User: The target is a bacterial PqqD family protein.

Target sequence: MENKRNPMRKQDLVWREVDGEVVILTSDNKLMHVLNDVGSRIWTLLDGEHDLAAIAAIISTEYGEAEDTIKKDLVEHLEKLRQLNLLEE

Starting antibody Fv, with VH and VL each numbered sequentially: VH: EVQLVESGGGLVQPGGSLRLSCAASGFTYSAFYLHWVRQAPGKGLEWVASIKSYSGTAYYADSVKGRFTISADTSKNTAYLQMNSLRAEDTAVYYCAREPLTRFREAFLYWGQGTLVTVSS VL: DIQMTQSPSSLSASVGDRVTITCRASQSVSDFLAWYQQKPGKAPKLLIYSATSLQSGVPSRFSGSRSGTDFTLTISSLQPEDFATYYCQQYILGPPYTFGQGTKVEIK

Here is the predicted structure of the unmutated complex.
Amino acid sequence: MENKRNPMRKQDLVWREVDGEVVILTSDNKLMHVLNDVGSRIWTLLDGEHDLAAIAAIISTEYGEAEDTIKKDLVEHLEKLRQLNLLEE
Amino acid sequence: EVQLVESGGGLVQPGGSLRLSCAASGFTYSAFYLHWVRQAPGKGLEWVASIKSYSGTAYYADSVKGRFTISADTSKNTAYLQMNSLRAEDTAVYYCAREPLTRFREAFLYWGQGTLVTVSS
Amino acid sequence: DIQMTQSPSSLSASVGDRVTITCRASQSVSDFLAWYQQKPGKAPKLLIYSATSLQSGVPSRFSGSRSGTDFTLTISSLQPEDFATYYCQQYILGPPYTFGQGTKVEIK
């Protein structure tokens, strides 16, 4: 992971929060991805205003887990989001 | 090394109550999304209830709404199913289940061994 | 609720046979379809998720496919340890989840 810039979800994606879970839709409104509870919370923080450390601190506080554990999970998750073309470059 | 262990099953009379527990270990987060699935003798699998532990949001099958309450204690990595006003048709093995450790909604990868609830006069 | 109709309800086959089990959803579930194996006295075991993806540790003789709302589980060469009941399950919108009725596979 080369950058220290704030991760951001792609701005042209269609997504909604349904009952606390984020659903990401195709351009023709078909269901493409569904994020679970923790994944949805991370997604809402991918707004360009939080760096990786800030996201990890927020999730650590809200879920009661060690920040280093959250950072490892977050790095893995962000890699998946990039592979799925869901993050801004 | 992920494990789910159910307990609290037993014999109970119609109209009675029983509380099931599902204890989890080996998960990265103490917060969890946990499901109860039951199987009547000789029958198929039926989803019963689900809970998001950190928000307390709960979901119920129509067959159990108003009688069953799912709850969670994240400090103990444990979920509970309080079953009230039990009926003969509630007789089943009750499994708890969880999704994989990814951040996407997935199928139920982790299952407990099940606990038998028998509702009989 | 989304109905999952599974067929056949039971079948008998010999070791080495190709076995096919089908599951039809009453409406679109996209790729949010799982297959489970359950042996007597045991909890279900996840075989296939996302309609076609093989779960880690599951033998490659198991495969899943999708055509619209029709889903298929295939065992390419049946083994003695494959005696079990198989269930499909949709999980497209979270709860409520629904399972097919099950298919009992008996080894001759």

Model: All structures and binding changes discussed here come from computer predictions, not from lab measurements.

User: The first candidate swaps VH Phe104 to Tyr. This CDR-H3 ring rests against target His33, Leu35, His77, Leu81 and Leu84. Which is predicted to bind more tightly, the candidate or the starting baseline?

Model: The baseline, by a wide margin. The candidate gets no reliable placement on the target. Tyr adds only a hydroxyl, which probably finds little room or no partner among those leucines.

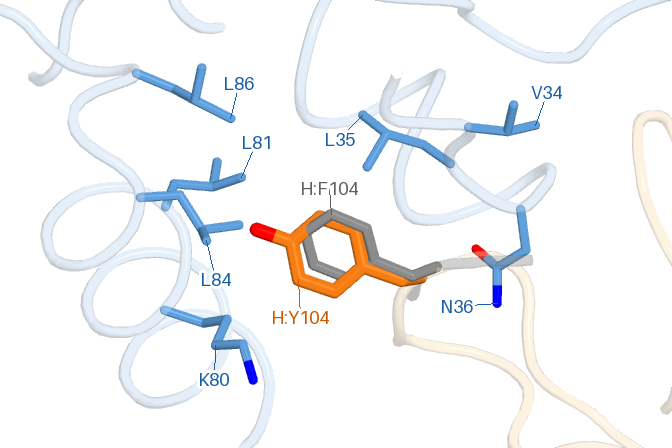
VH Phe104 to Tyr near target Leu35, Leu81 and Leu84, with the old side chain gray, the new one orange and target residues blue. Throughout, dashed lines are the polar contacts of just the one model drawn; only those that persist from model to model count as bonds in the text.

User: VH Ser30, in CDR-H1, hydrogen-bonds to target Glu65 through both backbone and side chain. Should I prioritize Ser30 to Asn?

Model: No particular reason; predicted binding is about the same. Asn keeps only the backbone bond, suggesting that the serine hydroxyl contributes little.

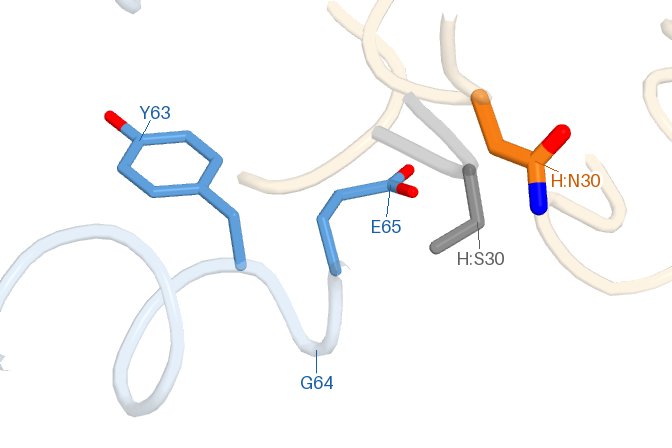
VH Ser30 to Asn beside target Tyr63, Gly64 and Glu65.

User: VH Tyr59, in CDR-H2, has no lasting target contact. Before I order Tyr59 to Arg, does it hurt binding?

Model: No, it's predicted to be essentially neutral. Arg forms a salt bridge with target Asp19, while VH Arg103 settles against target Asp73 and VL Ser30 against target Leu31. A charge pair on a loop may gain little if water already satisfies both partners.

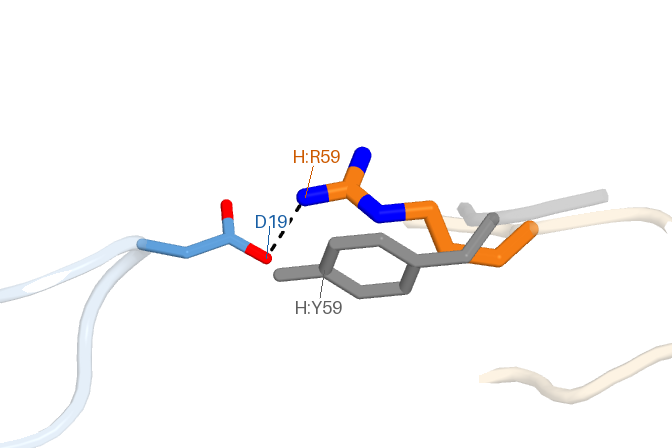
VH Tyr59 to Arg with target Asp19.

User: VH Thr28, in CDR-H1, only grazes target Glu65 and Thr69. How does Thr28 to His compare with the baseline?

Model: They look equivalent in the predictions. His leans on target Thr69, but that contact seems too peripheral to matter.

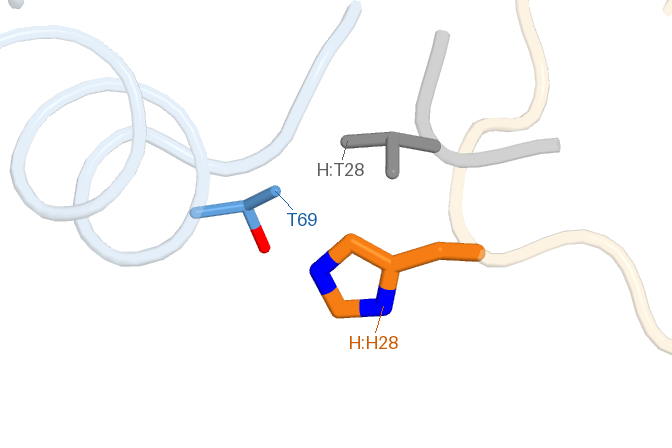
VH Thr28 to His with target Thr69.

User: VH Lys52, in CDR-H2, makes a salt bridge with target Glu21 and lies against Asp37. Is Lys52 to Ile worth prioritizing?

Model: No, predicted binding falls. Ile still touches target Asp37 but loses the salt bridge. VH Tyr33 picks up hydrogen bonds to target Glu21 and the Asp37 backbone, plus contact with Asn36, yet these apparently cannot replace a positive charge amid acidic residues.

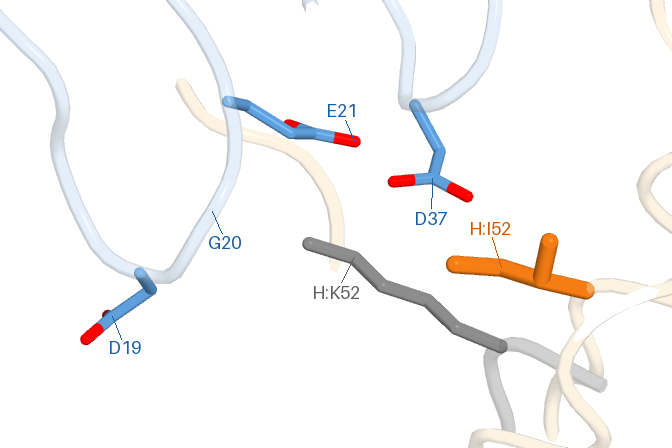
VH Lys52 to Ile near target Asp19, Glu21 and Asp37.

User: VH Arg105, in CDR-H3, forms a salt bridge with target Glu21 and lies along Val34, their backbones hydrogen-bonded. Would Arg105 to Leu hurt?

Model: Yes, predicted binding suffers badly, and no dependable bound structure emerges. Leu could in principle keep the backbone bond and nonpolar contact, so the missing charge is the likely cause.

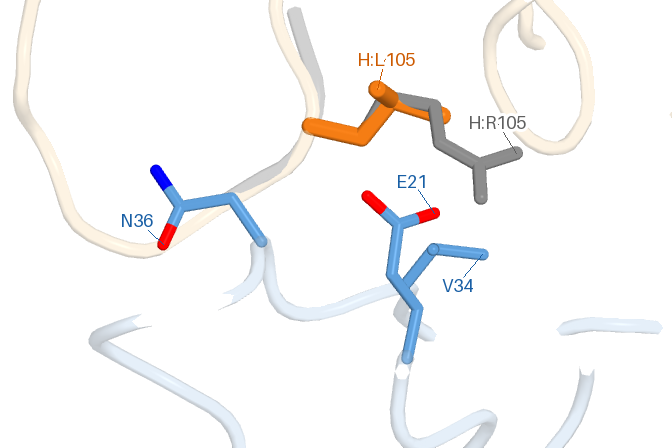
VH Arg105 to Leu near target Glu21, Val34 and Asn36.

User: In the baseline, VH Tyr33 of CDR-H1 just brushes target Glu21. Which binds better, Tyr33 to Phe or the baseline?

Model: Neither is predicted to have the edge. Phe makes no consistent target contact, so the hydroxyl seems dispensable in this setting.

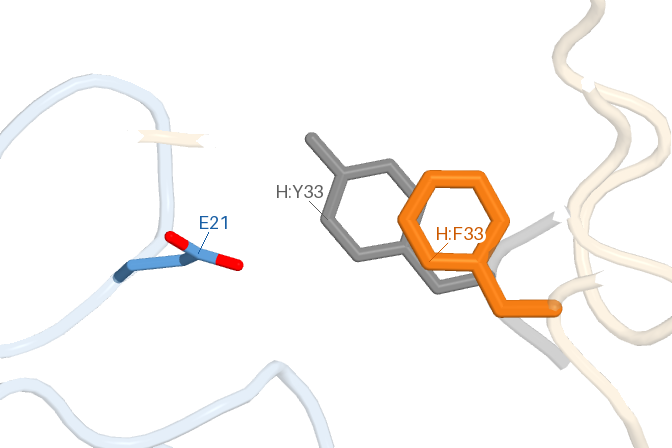
VH Tyr33 to Phe with target Glu21.

User: This candidate combines VH Arg103 to Ser with VH Arg105 to Ile. Arg103 bonds backbone to backbone with target Asn36, touches Val38, Gly39 and His77, and pairs with Asp73. Arg105 holds target Glu21 and Val34. Should I prioritize it?

Model: No, predicted binding drops sharply, and the model cannot settle on a complex. Both salt bridges become impossible, and Ser offers little surface. The blame can't be divided, though the Leu result suggests that losing Arg105 could be enough.

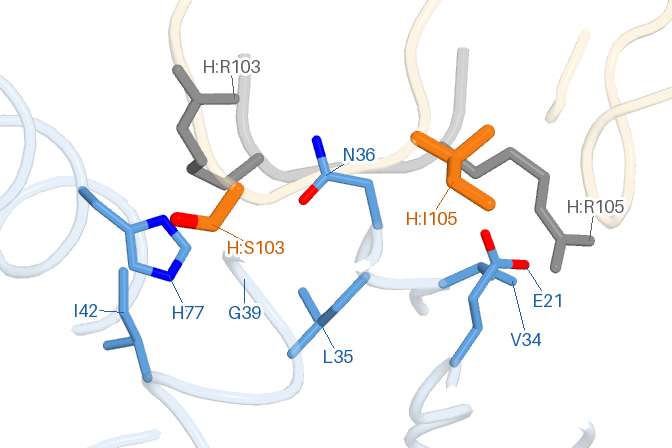
VH Arg103 to Ser and Arg105 to Ile near target Glu21, Val34, Asn36 and His77.

User: What about VH Phe104 to Leu, replacing the ring that meets target His33, His77 and the leucines? Does that harm binding?

Model: Yes, it's predicted to bind more weakly, with an uncertain placement. Leu is hydrophobic too, but probably too small to fill the space as a flat ring does.

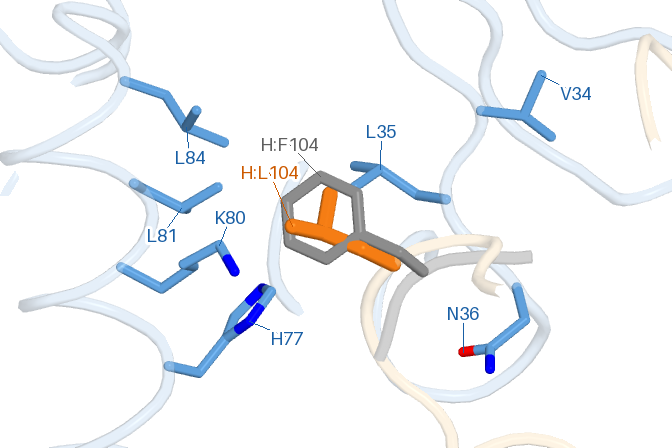
VH Phe104 to Leu near target Leu35, His77, Leu81 and Leu84.

User: Compare VH Phe104 to Thr, in that same pocket, with the baseline. Which binds more tightly?

Model: The baseline is predicted to be far stronger, and the candidate has no trustworthy pose. Short, polar Thr would presumably leave the hydrophobic pocket mostly empty.

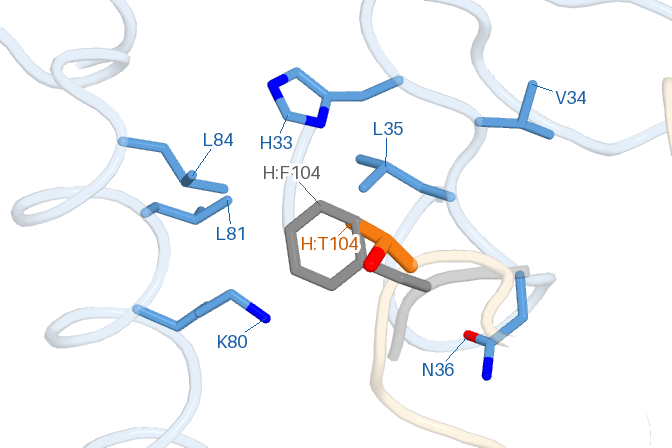
VH Phe104 to Thr near target His33, Leu35, Leu81 and Leu84.

User: Next, VH Arg105 to Lys comes with VL Phe32 to Thr. Arg105 engages target Glu21 and Val34, while Phe32, in CDR-L1, covers target Leu31 and Val34. Should I prioritize the pair?

Model: Yes, predicted binding rises, and this becomes the baseline. Lys keeps the salt bridge and backbone bond, and Thr touches only target Val34. VH Pro100 gains a backbone hydrogen bond to target Asn36, and VH Arg103 trades target Val38 for a salt bridge with Glu76. Meanwhile VL Ile92 leaves target Leu31, and VH Glu99 comes close to the like-charged target Glu21. Removing the bulky ring may let the loops reseat, but neither swap can be credited alone.

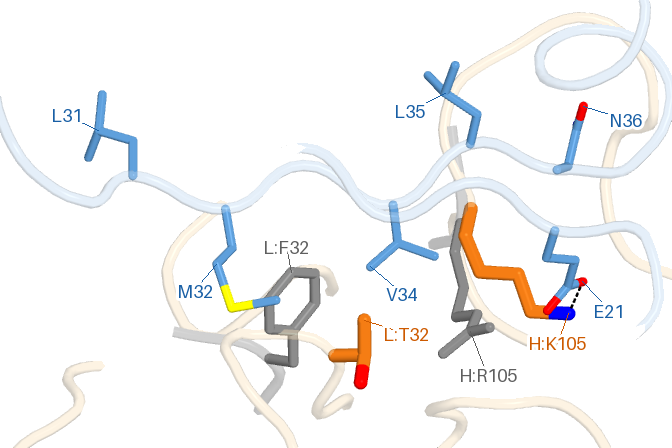
VH Arg105 to Lys and VL Phe32 to Thr near target Glu21, Leu31 and Val34.

User: In this baseline, VH Phe104 touches target Lys80 as well as its earlier partners. Does Phe104 to Tyr hurt here?

Model: Yes, predicted binding falls again. Tyr keeps target His33, Leu35 and Leu84 but loses His77, Lys80 and Leu81, and VH Arg103 loses its bridge to target Glu76. The hydroxyl seems to keep the ring from seating against the helix.

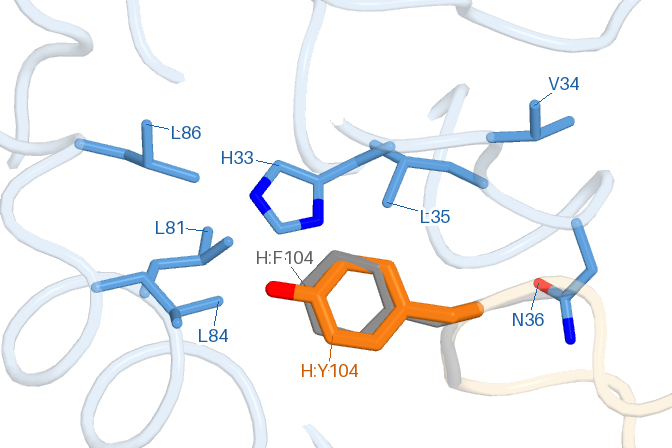
VH Phe104 to Tyr near target His33, Leu35, Leu81 and Leu84.

User: Consider VH Tyr59 to Arg with VH Lys105 to Tyr. Tyr59 now touches and hydrogen-bonds to target Asp19; Lys105 pairs with target Glu21 and follows Val34. Is the candidate or the baseline tighter?

Model: The baseline, by far, in the predictions; the candidate finds no convincing binding mode. Since Arg59 alone was neutral in the starting design, the likelier culprit is the charge lost at VH 105.

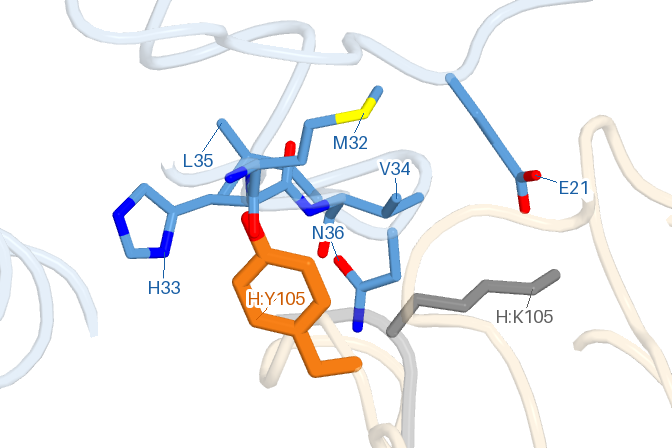
VH Lys105 to Tyr, laid onto the baseline's pose, near target Glu21, Val34 and Asn36.

User: VH Lys52 now lies against target Asp37, forming a salt bridge, and hydrogen-bonds to the backbone of Asp19. Should Lys52 to Glu be a priority?

Model: No, predicted binding falls steeply, leaving no credible pose. Glu would face target Asp19, Glu21 and Asp37, and repulsion probably explains why it costs more than uncharged Ile did.

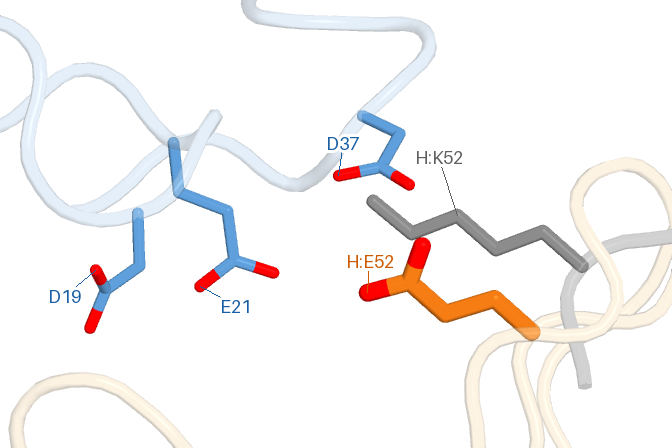
VH Lys52 to Glu among target Asp19, Glu21 and Asp37.

User: VH Arg103 currently has its backbone bond to target Asn36 and its salt bridge with Glu76. Before I order Arg103 to Phe, does it hurt binding?

Model: No, it's predicted to help, and it becomes the baseline. Phe keeps the backbone bond and nestles between helices, against target Val38, Gly39, Ile42, Asp73 and His77. Glycine leaves room for a ring, and burying that surface apparently outweighs the salt bridge. The bonds from VH Lys52 to target Asp19 and VH Pro100 to target Asn36 disappear, but so does the close approach of VH Glu99 to target Glu21.

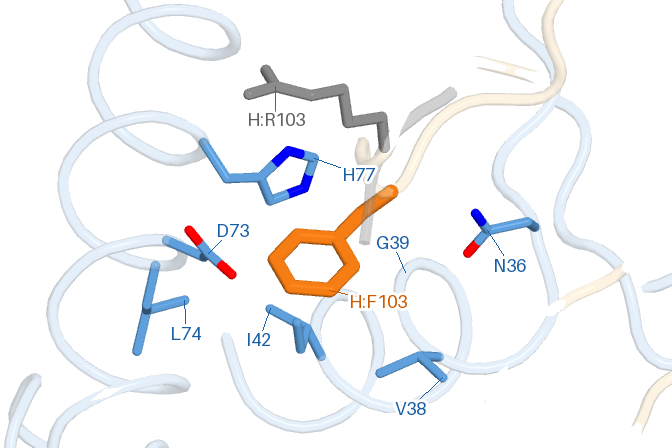
VH Arg103 to Phe near target Val38, Gly39, Ile42, Asp73 and His77.

User: Next door, VH Phe104 now contacts target Leu35, His77, Lys80, Leu81 and Leu84. How does Phe104 to Ile compare with the baseline?

Model: The baseline is predicted to bind much more tightly. Ile retains only target His77 and Lys80, and a new salt bridge from VH Glu106 to target Lys80 doesn't compensate. The short, branched side chain seems unable to reach the leucines.

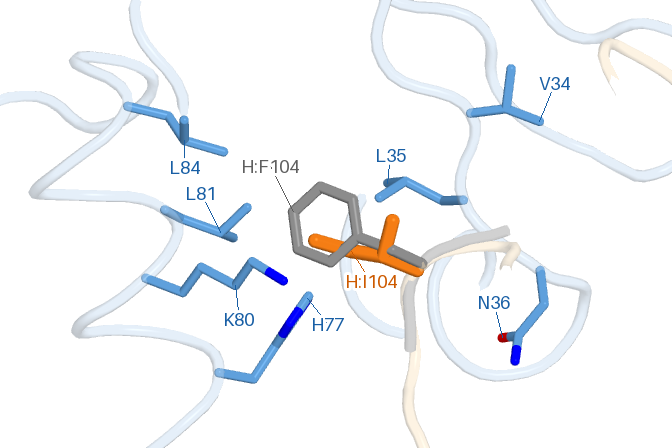
VH Phe104 to Ile near target Leu35, His77, Lys80, Leu81 and Leu84.

User: VL Gly94, in CDR-L3, makes only glancing contact with target Glu21. Should I prioritize Gly94 to Arg?

Model: There's no particular reason to; predicted binding hardly changes. Arg forms a salt bridge with target Asp19, and VH Tyr33 hydrogen-bonds to target Glu21 and Asp37. However, VH Lys52 no longer lies against target Asp37, nor VL Leu93 against target Val18. The gains and losses may cancel.

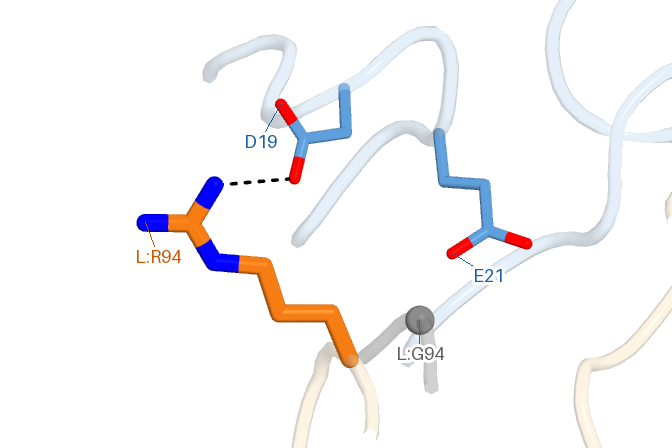
VL Gly94 to Arg with target Asp19 and Glu21.

User: VH Lys105 still has its salt bridge to target Glu21 and its backbone bond and contact with Val34. Does swapping Lys105 back to Arg hurt?

Model: No, predicted binding improves, making this the baseline. Arg keeps those interactions and also reaches target Asn36, probably thanks to its broader charged tip. VH Tyr33 gains hydrogen bonds to target Glu21 and Asp37, and VH Glu106 pairs with target Lys80, while VL Leu93 loses target Val18. This hints that the earlier double swap owed its gain to VL Thr32, although that swap never appears alone.

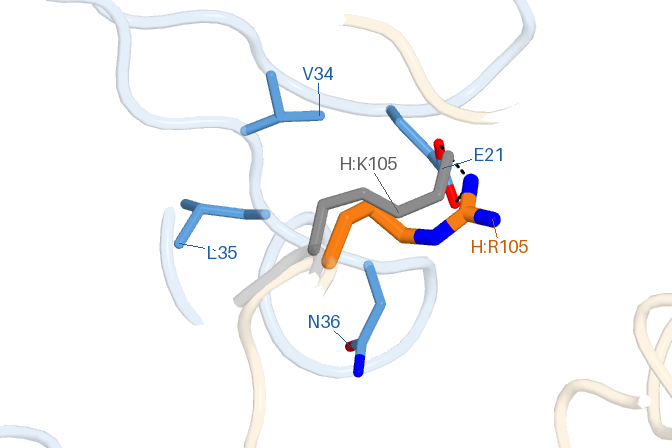
VH Lys105 to Arg near target Glu21, Val34 and Asn36.

User: Which design is best overall?

Model: That last candidate, which differs from the start by VH Arg103 to Phe and VL Phe32 to Thr. It is predicted to bind far better, with a confidently modelled interface.

Final sequence: VH: EVQLVESGGGLVQPGGSLRLSCAASGFTYSAFYLHWVRQAPGKGLEWVASIKSYSGTAYYADSVKGRFTISADTSKNTAYLQMNSLRAEDTAVYYCAREPLTFFREAFLYWGQGTLVTVSS VL: DIQMTQSPSSLSASVGDRVTITCRASQSVSDTLAWYQQKPGKAPKLLIYSATSLQSGVPSRFSGSRSGTDFTLTISSLQPEDFATYYCQQYILGPPYTFGQGTKVEIK

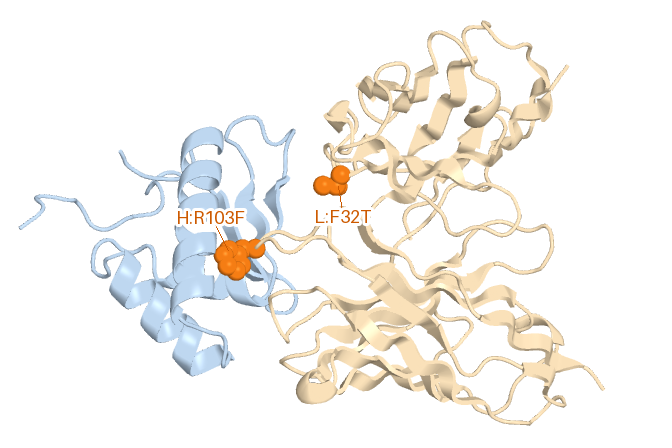
The final complex, with the target pale blue, the binder pale orange and side chains that differ from the start as orange spheres.

User: What does this target want from a binder?

Model: The predictions favor an interface built on CDR-H3, with backbone hydrogen bonds to target Val34 and Asn36 and two neighboring phenylalanines. VH Phe103 fills the space by target Val38, Gly39 and Ile42, while VH Phe104 occupies the pocket around target Leu35, His77, Leu81 and Leu84.

They also favor positive charge facing target Glu21 and Asp37: Lys at VH 52, and Arg ahead of Lys at VH 105. A small residue at VL 32 appears helpful, on less direct evidence. CDR-H1 contacts target Glu65 and Asp73, but the swaps tried in that loop change little, as do added salt bridges to target Asp19.

The things to avoid, by these predictions, are a hydroxyl or a smaller side chain at VH 104, an uncharged residue at VH 105 or 52, and especially an acidic one at VH 52.